# Mutating a minibinder against a PadR family regulator

The target is a PadR family transcriptional regulator from Erysipelotrichales.

Target sequence: MIVNDRFFKFEMLILAILSQHDASSEELLASLQSQNILNIKEGQLLTSLYFFLESHLISKYDMYDDIYYHIEKSGLVRLDTLKRQYQQTTEAIEVILNHEK

Starting binder sequence: MEYYEELSDEEIDEIARELLAKFRKIIRKNPGLSPEEILEIFFDTMGDKADKIWDAYDEEVGDDEEFEEQVLKNLQRIHRLFKELVEKLLSQ

Structure prediction before any mutation:
Amino acid sequence: MIVNDRFFKFEMLILAILSQHDASSEELLASLQSQNILNIKEGQLLTSLYFFLESHLISKYDMYDDIYYHIEKSGLVRLDTLKRQYQQTTEAIEVILNHEK
Amino acid sequence: MEYYEELSDEEIDEIARELLAKFRKIIRKNPGLSPEEILEIFFDTMGDKADKIWDAYDEEVGDDEEFEEQVLKNLQRIHRLFKELVEKLLSQ
Repeated sequence: MIVNDRFFKFEMLILAILSQHDASSEELLASLQSQNILNIKEGQLLTSLYFFLESHLISKYDMYDDIYYHIEKSGLVRLDTLKRQYQQTTEAIEVILNHEK
Repeated sequence: MEYYEELSDEEIDEIARELLAKFRKIIRKNPGLSPEEILEIFFDTMGDKADKIWDAYDEEVGDDEEFEEQVLKNLQRIHRLFKELVEKLLSQ
């Protein structure tokens, strides 16, 4: 299987946050931007959320006059796959980087 | 093509069919894929295009809420048609 080396940019991180607690798009955006190394824009976040909704990886509900997102079982399976791919990639990079001269 | 402007139905169709061609090529090279693996290929194919469209927007416009909303609408239209075409392909 071909792994996209961009990791659908922020897919893993969005699903990871939702695996810990439900969140609104504003809460997700704030969490991602607080990392300082991520330059995610609201449109990119909303695109990912829309794709996740359409594939049933997450669901949404209204609360406190806002829309909140909840990760479903299929989303947890996808998150696990992304974590494994990320781990494999970083391990390969570390082998290369730690090989002197 | 200006992704921050409303795309015509013809432009949406062209993009969605380009994505379908890429998807079909990968599926044909990898027989025996599970439904989960097929979904991963669908996500990767659509996601790569979405990332490129957002990168192009960032280079041309930067940061404008109204234009971002239009890019999202265009991506939703592309995604709906691409998904429909994939479902038809897999049902054959």

Every structure and binding outcome here comes from computation rather than experiment.

1. Carrying E36R in helix 2 and R80L in helix 3, the binder is predicted to attach less firmly than the starting design, our baseline. R36 settles against target V77, but leucine cannot make R80's hydrogen bond to target Y50. Binder E68 and K83 also lose hydrogen bonds to the target backbone, and these losses probably outweigh the new packing.

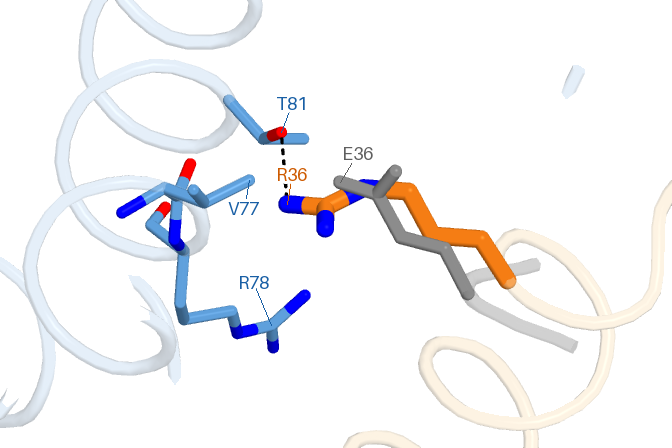
E36R near target V77, R78 and T81, with the old side chain gray, the new one orange and target residues blue. These views use one predicted model apiece and draw its polar contacts as dashes; the discussion ignores those that don't recur across predictions.

2. With L39M and D44S in helix 2 and R80I in helix 3, the target is predicted to be engaged far worse, and no reliable complex emerges. L39 only grazes the target, but serine gives up D44's salt bridge to target R78, and isoleucine cannot hydrogen-bond to target Y50. Either loss could matter.

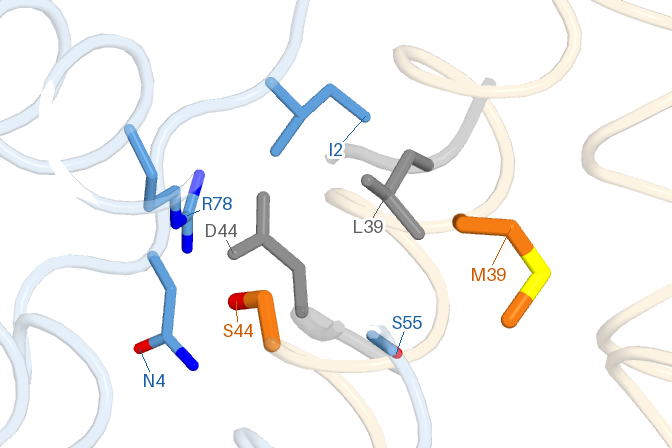
D44S and L39M, overlaid on the earlier pose, near target I2, N4, S55 and R78.

3. E68D with H79F, both in helix 3, is flagged as probably much looser than the baseline, with no dependable placement. Aspartate may be too short for E68's hydrogen bond to the backbone of target G43. Phenylalanine keeps a ring where H79 meets target Y50, F51 and E54, but has no polar atoms.

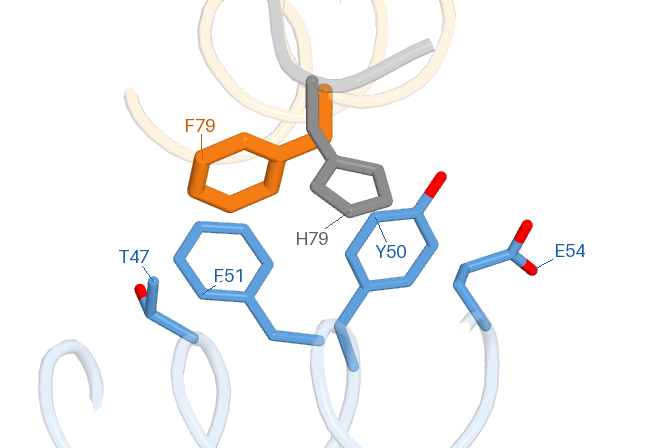
H79F, overlaid on the earlier pose, near target T47, Y50, F51 and E54.

4. The computed binding call for E40D in helix 2 and Q76R in helix 3 is a large loss, with the docking left uncertain. In the baseline, E40 skims target R78, T81 and Q85, while Q76 rests on target Y50. These contacts do not explain so large a drop.

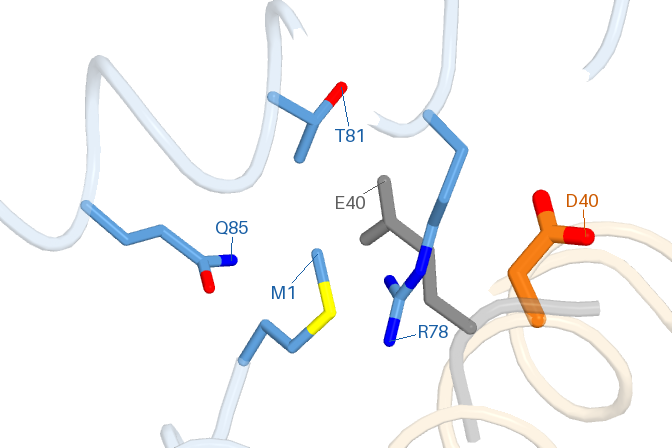
E40D, overlaid on the earlier pose, near target R78, T81 and Q85.

5. Carrying W54E in helix 2, G62N in the following loop and E68Q in helix 3, the binder is expected to attach far less firmly, and finds no convincing position. W54 lies against target G43 and Q44 and hydrogen-bonds to T47. Losing that broad ring is a plausible cause, though G62 near target K41 and E68 at target G43 change too.

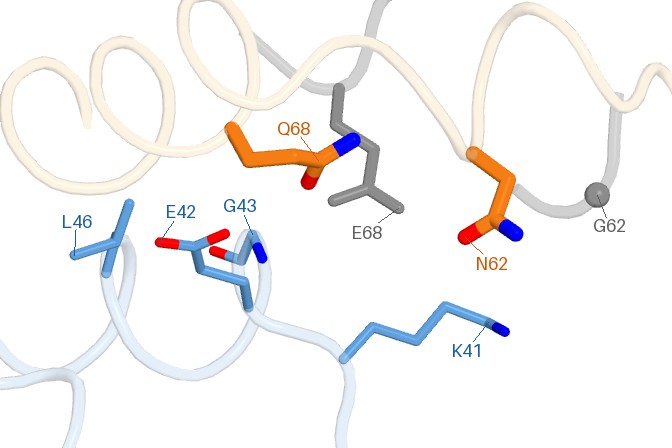
E68Q and G62N, overlaid on the earlier pose, near target K41, E42, G43 and L46.

6. With E40N and K52E in helix 2, the modelled binder engages the target better. N40 turns a glancing contact into a hydrogen bond with target R78. E52 makes no lasting contact, but removes a positive charge near target R6. Either may help, and both enter the baseline.

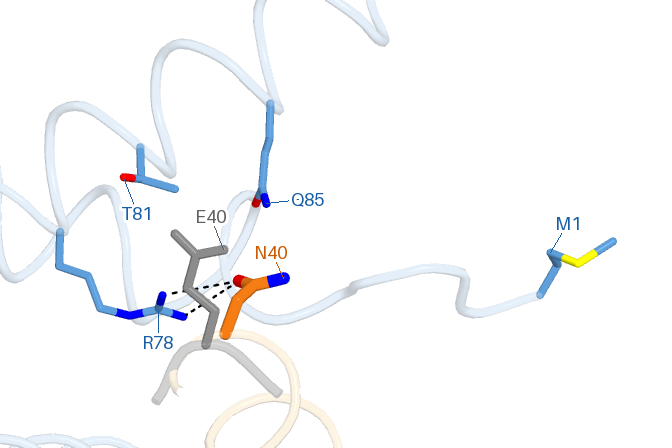
E40N near target R78, T81 and Q85.

7. D58I in helix 2 with H79V in helix 3 is predicted to be much looser, and its placement is unreliable. Isoleucine cannot keep D58's salt bridge to target K41. Valine is small and a poor helix former, and probably covers less of target Y50, F51 and E54 than histidine does.

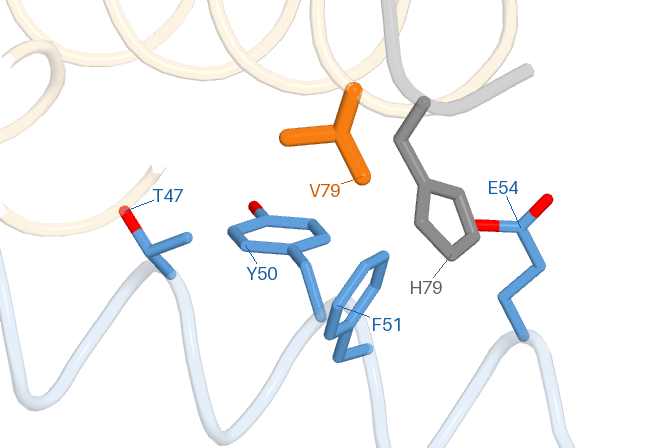
H79V near target T47, Y50, F51 and E54.

8. The predicted call for N40V in helix 2 and R80M in helix 3 is a large loss, without a trustworthy complex. Nonpolar side chains replace the hydrogen-bonding partners of target R78 and Y50, which suggests that at least one of those bonds matters.

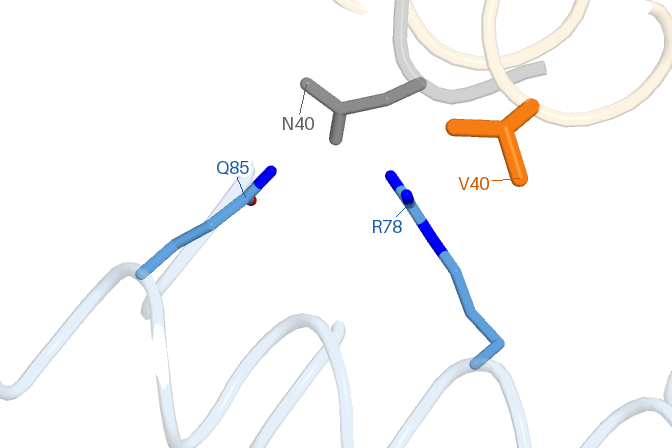
N40V near target R78 and Q85.

9. Carrying G47F in helix 2 and H79Y in helix 3, the binder is predicted to attach more firmly. Where glycine offered no side chain, F47 packs against target E11, S48, F51 and F52, taking over the last two from binder F43. Y79 keeps contact with target F51 and E54 and adds hydrogen bonds to S55 and the F51 backbone. Binder D44 also gains a salt bridge to target K9, and N40 a hydrogen bond to target Q85. Filling space beside the target's aromatic rings probably helps, though neither mutation is tested alone. Both are kept.

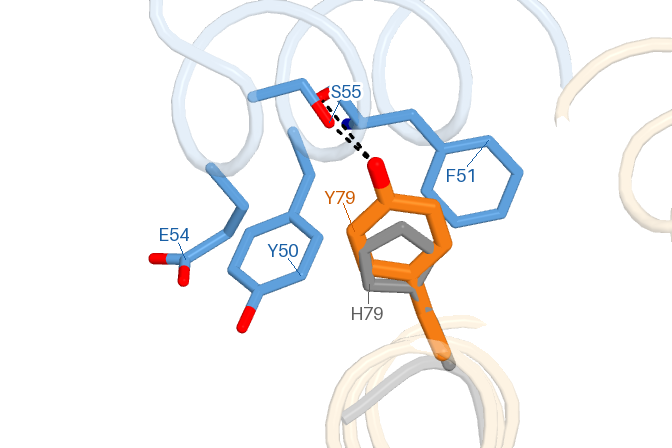
H79Y near target Y50, F51, E54 and S55.

10. With D48N and D51Y in helix 2 and K83H in helix 3, predicted engagement is worse than the baseline's. Both aspartates form salt bridges to target R6, whereas N48 loses contact and Y51 only brushes the surface. H83 drops an already faint contact. Removing negative charge near the arginine is the likeliest cost.

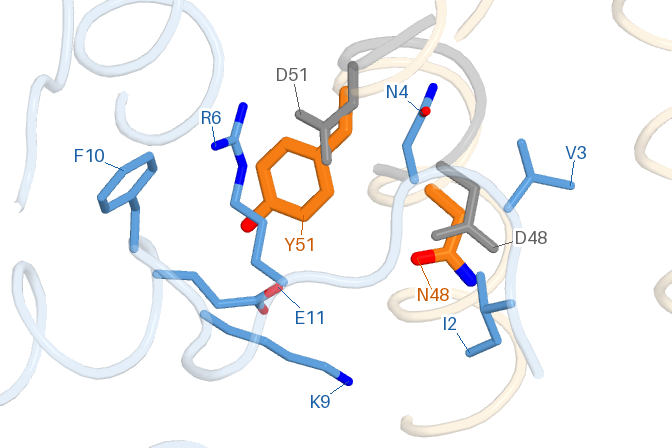
D51Y and D48N near target R6, K9, F10 and E11.

11. M46G and D48K in helix 2, with Y79P in helix 3, are flagged as probably far looser, and no credible docking results. Glycine removes M46's packing against target F51, and lysine puts a positive charge beside target R6. Proline sacrifices Y79's contacts and likely distorts the helix.

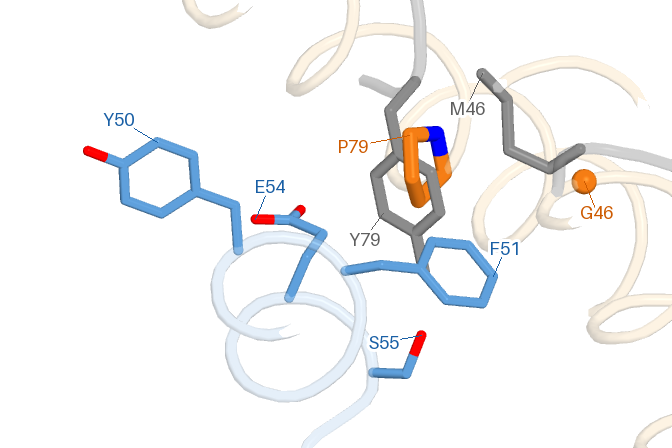
Y79P and M46G near target Y50, F51, E54 and S55.

12. The computed call for N40E and D48E, both in helix 2, is a loss. E40 keeps the hydrogen bond to target Q85 but loses the one to R78. E48 retains its charge yet gives up the salt bridge to target R6. Side-chain length seems to matter as well as charge.

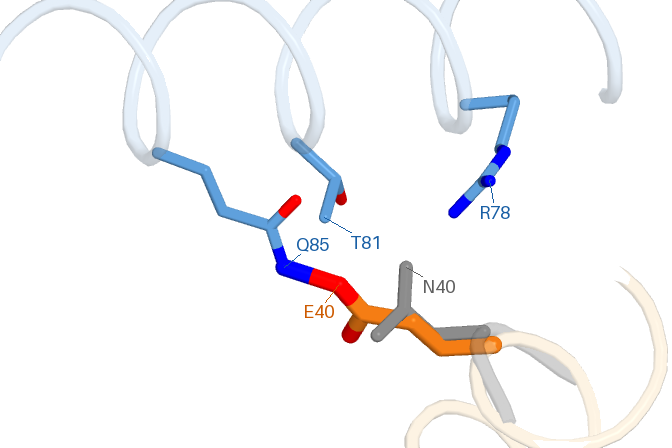
N40E near target R78, T81 and Q85.

13. Carrying F43L in helix 2, with L72Y and Q76K in helix 3, the binder is expected to attach more firmly. L43 stays against target L57 and R78 but leaves S55. Y72 covers target L46 and T47, and K76 lies on target Y50, as their predecessors do. Nearby, binder E36 meets target V77, while N40 adds a backbone hydrogen bond and D44 a salt bridge to target R78. The smaller leucine may let helix 2 seat better, but the credit cannot be divided. All three join the baseline.

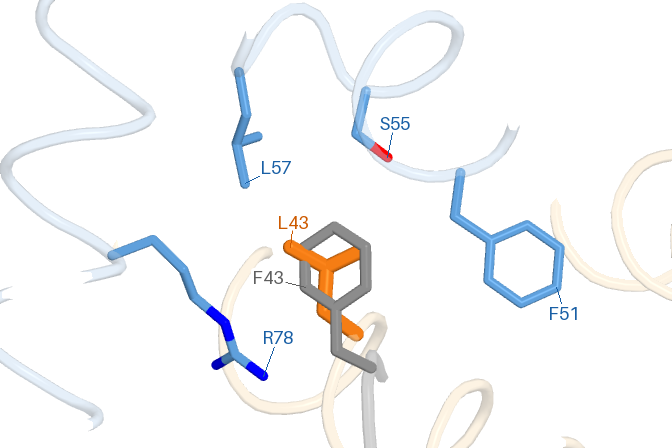
F43L near target F51, S55, L57 and R78.

14. With D63P in the loop and Y79E in helix 3, the target is predicted to be engaged about as well as before. Position 63 stays marginal, beside target K41. E79 still packs against target F51 and E54, but loses Y50 and the S55 hydrogen bond, and sits near E54's like charge. A new salt bridge from binder K83 to target E54 may compensate. The baseline stands.

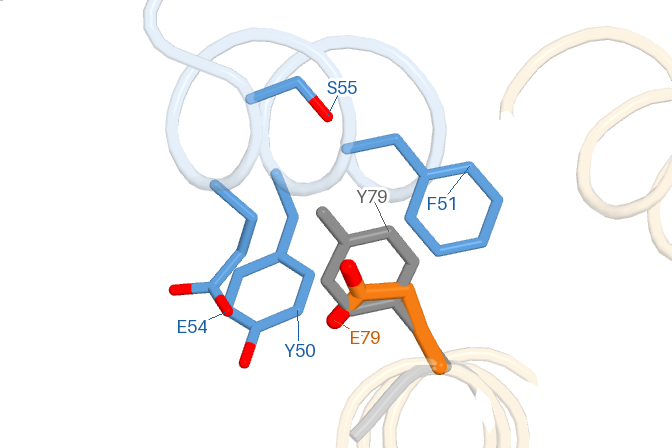
Y79E near target Y50, F51, E54 and S55.

15. F67K with K76M, both in helix 3, is probably indistinguishable from the baseline in predicted binding, and is not kept. Neither residue at 67 holds a contact, and M76 lies on target Y50 as lysine does, suggesting that this contact needs no charge. Binder D58 loses its salt bridge to target K41 without evident net cost.

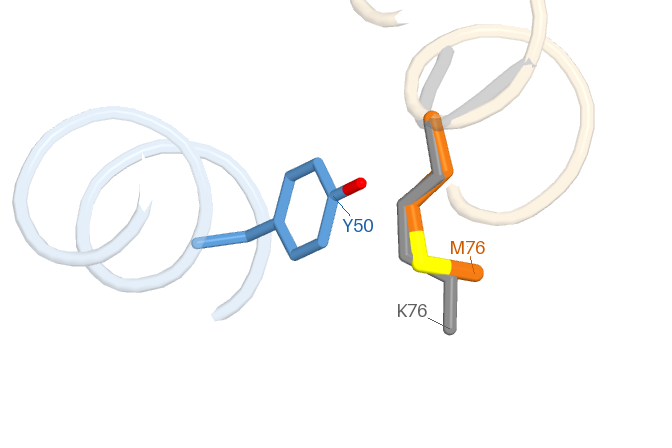
K76M beside target Y50.

16. The modelled call for A50R in helix 2 and K76N in helix 3 is a large loss. R50 keeps alanine's contact with target F51 and adds hydrogen bonds to T47, S48 and the Q44 backbone, while N76 still meets target Y50. However, binder W54 loses its bond to target T47, and E68 its bonds to the target backbone at E42 and G43. The bulky arginine may crowd out a better arrangement.

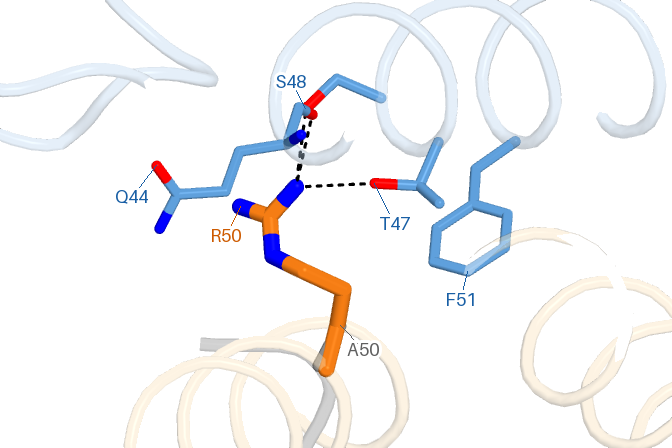
A50R near target Q44, T47, S48 and F51.

17. Carrying N40S, M46E and D55N, all in helix 2, the binder is predicted to attach far less firmly. Its hydrogen bonds from position 40 to target R78, packing from 46 on target F51 and salt bridge from 55 to target R6 all disappear. The binder shifts, and its A50, Y57 and G62 lose contacts too, so no single cause stands out.

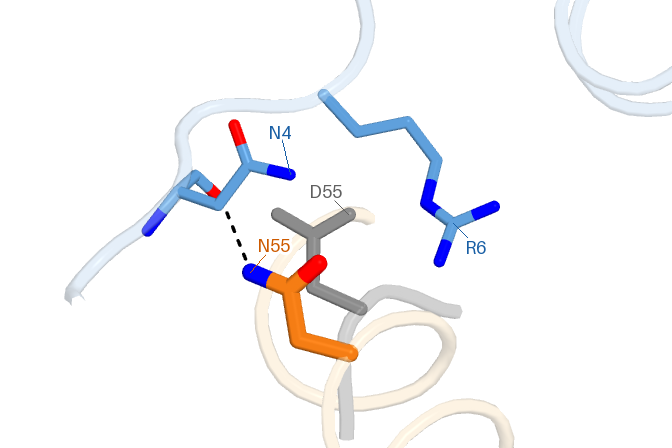
D55N near target N4 and R6, with the old binder overlaid on the new pose.

The best design is variant 13, which carries E40N, F43L, G47F, K52E, L72Y, Q76K and H79Y. It is predicted to bind far better than the start, with a confidently modelled interface.

Final binder sequence: MEYYEELSDEEIDEIARELLAKFRKIIRKNPGLSPEEILNIFLDTMFDKADEIWDAYDEEVGDDEEFEEQVYKNLKRIYRLFKELVEKLLSQ

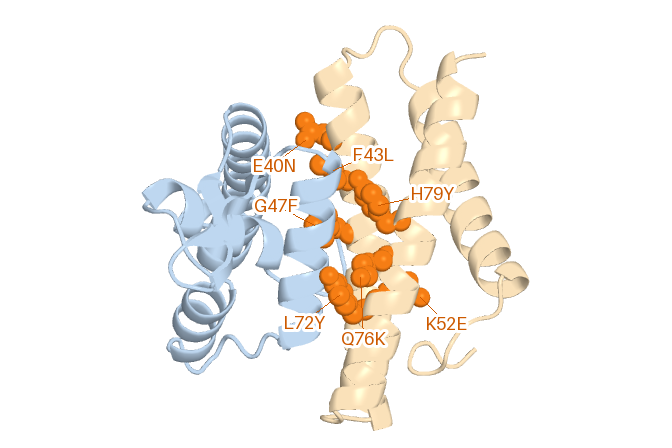
The final complex, with the target pale blue, the binder pale orange and side chains that differ from the start as orange spheres.

The predictions favor a nonpolar center around target F51, built from binder M46, F47 and a small A50. Flanking it are binder L43 on target L57, W54 across target G43, Q44 and T47, and Y72 on target L46 and T47. Against target Y50, lysine or methionine serves at binder position 76. Position 79 appears to accept side chains that both pack and carry a polar group: tyrosine, histidine or glutamate.

Around this center, the predictions favor aspartates facing positive charges: binder D44 toward target K9 and R78, D48 and D55 near target R6, and D58 toward target K41. They also favor hydrogen bonds from binder N40 to target R78, R80 to target Y50, and E68 to the target backbone at E42 and G43.

They disfavor removing acids near target R6, placing nonpolar residues at binder position 80, replacing N40 or W54, crowding position 50, and putting proline in helix 3. Every variant combines mutations, so each single-position preference remains an inference.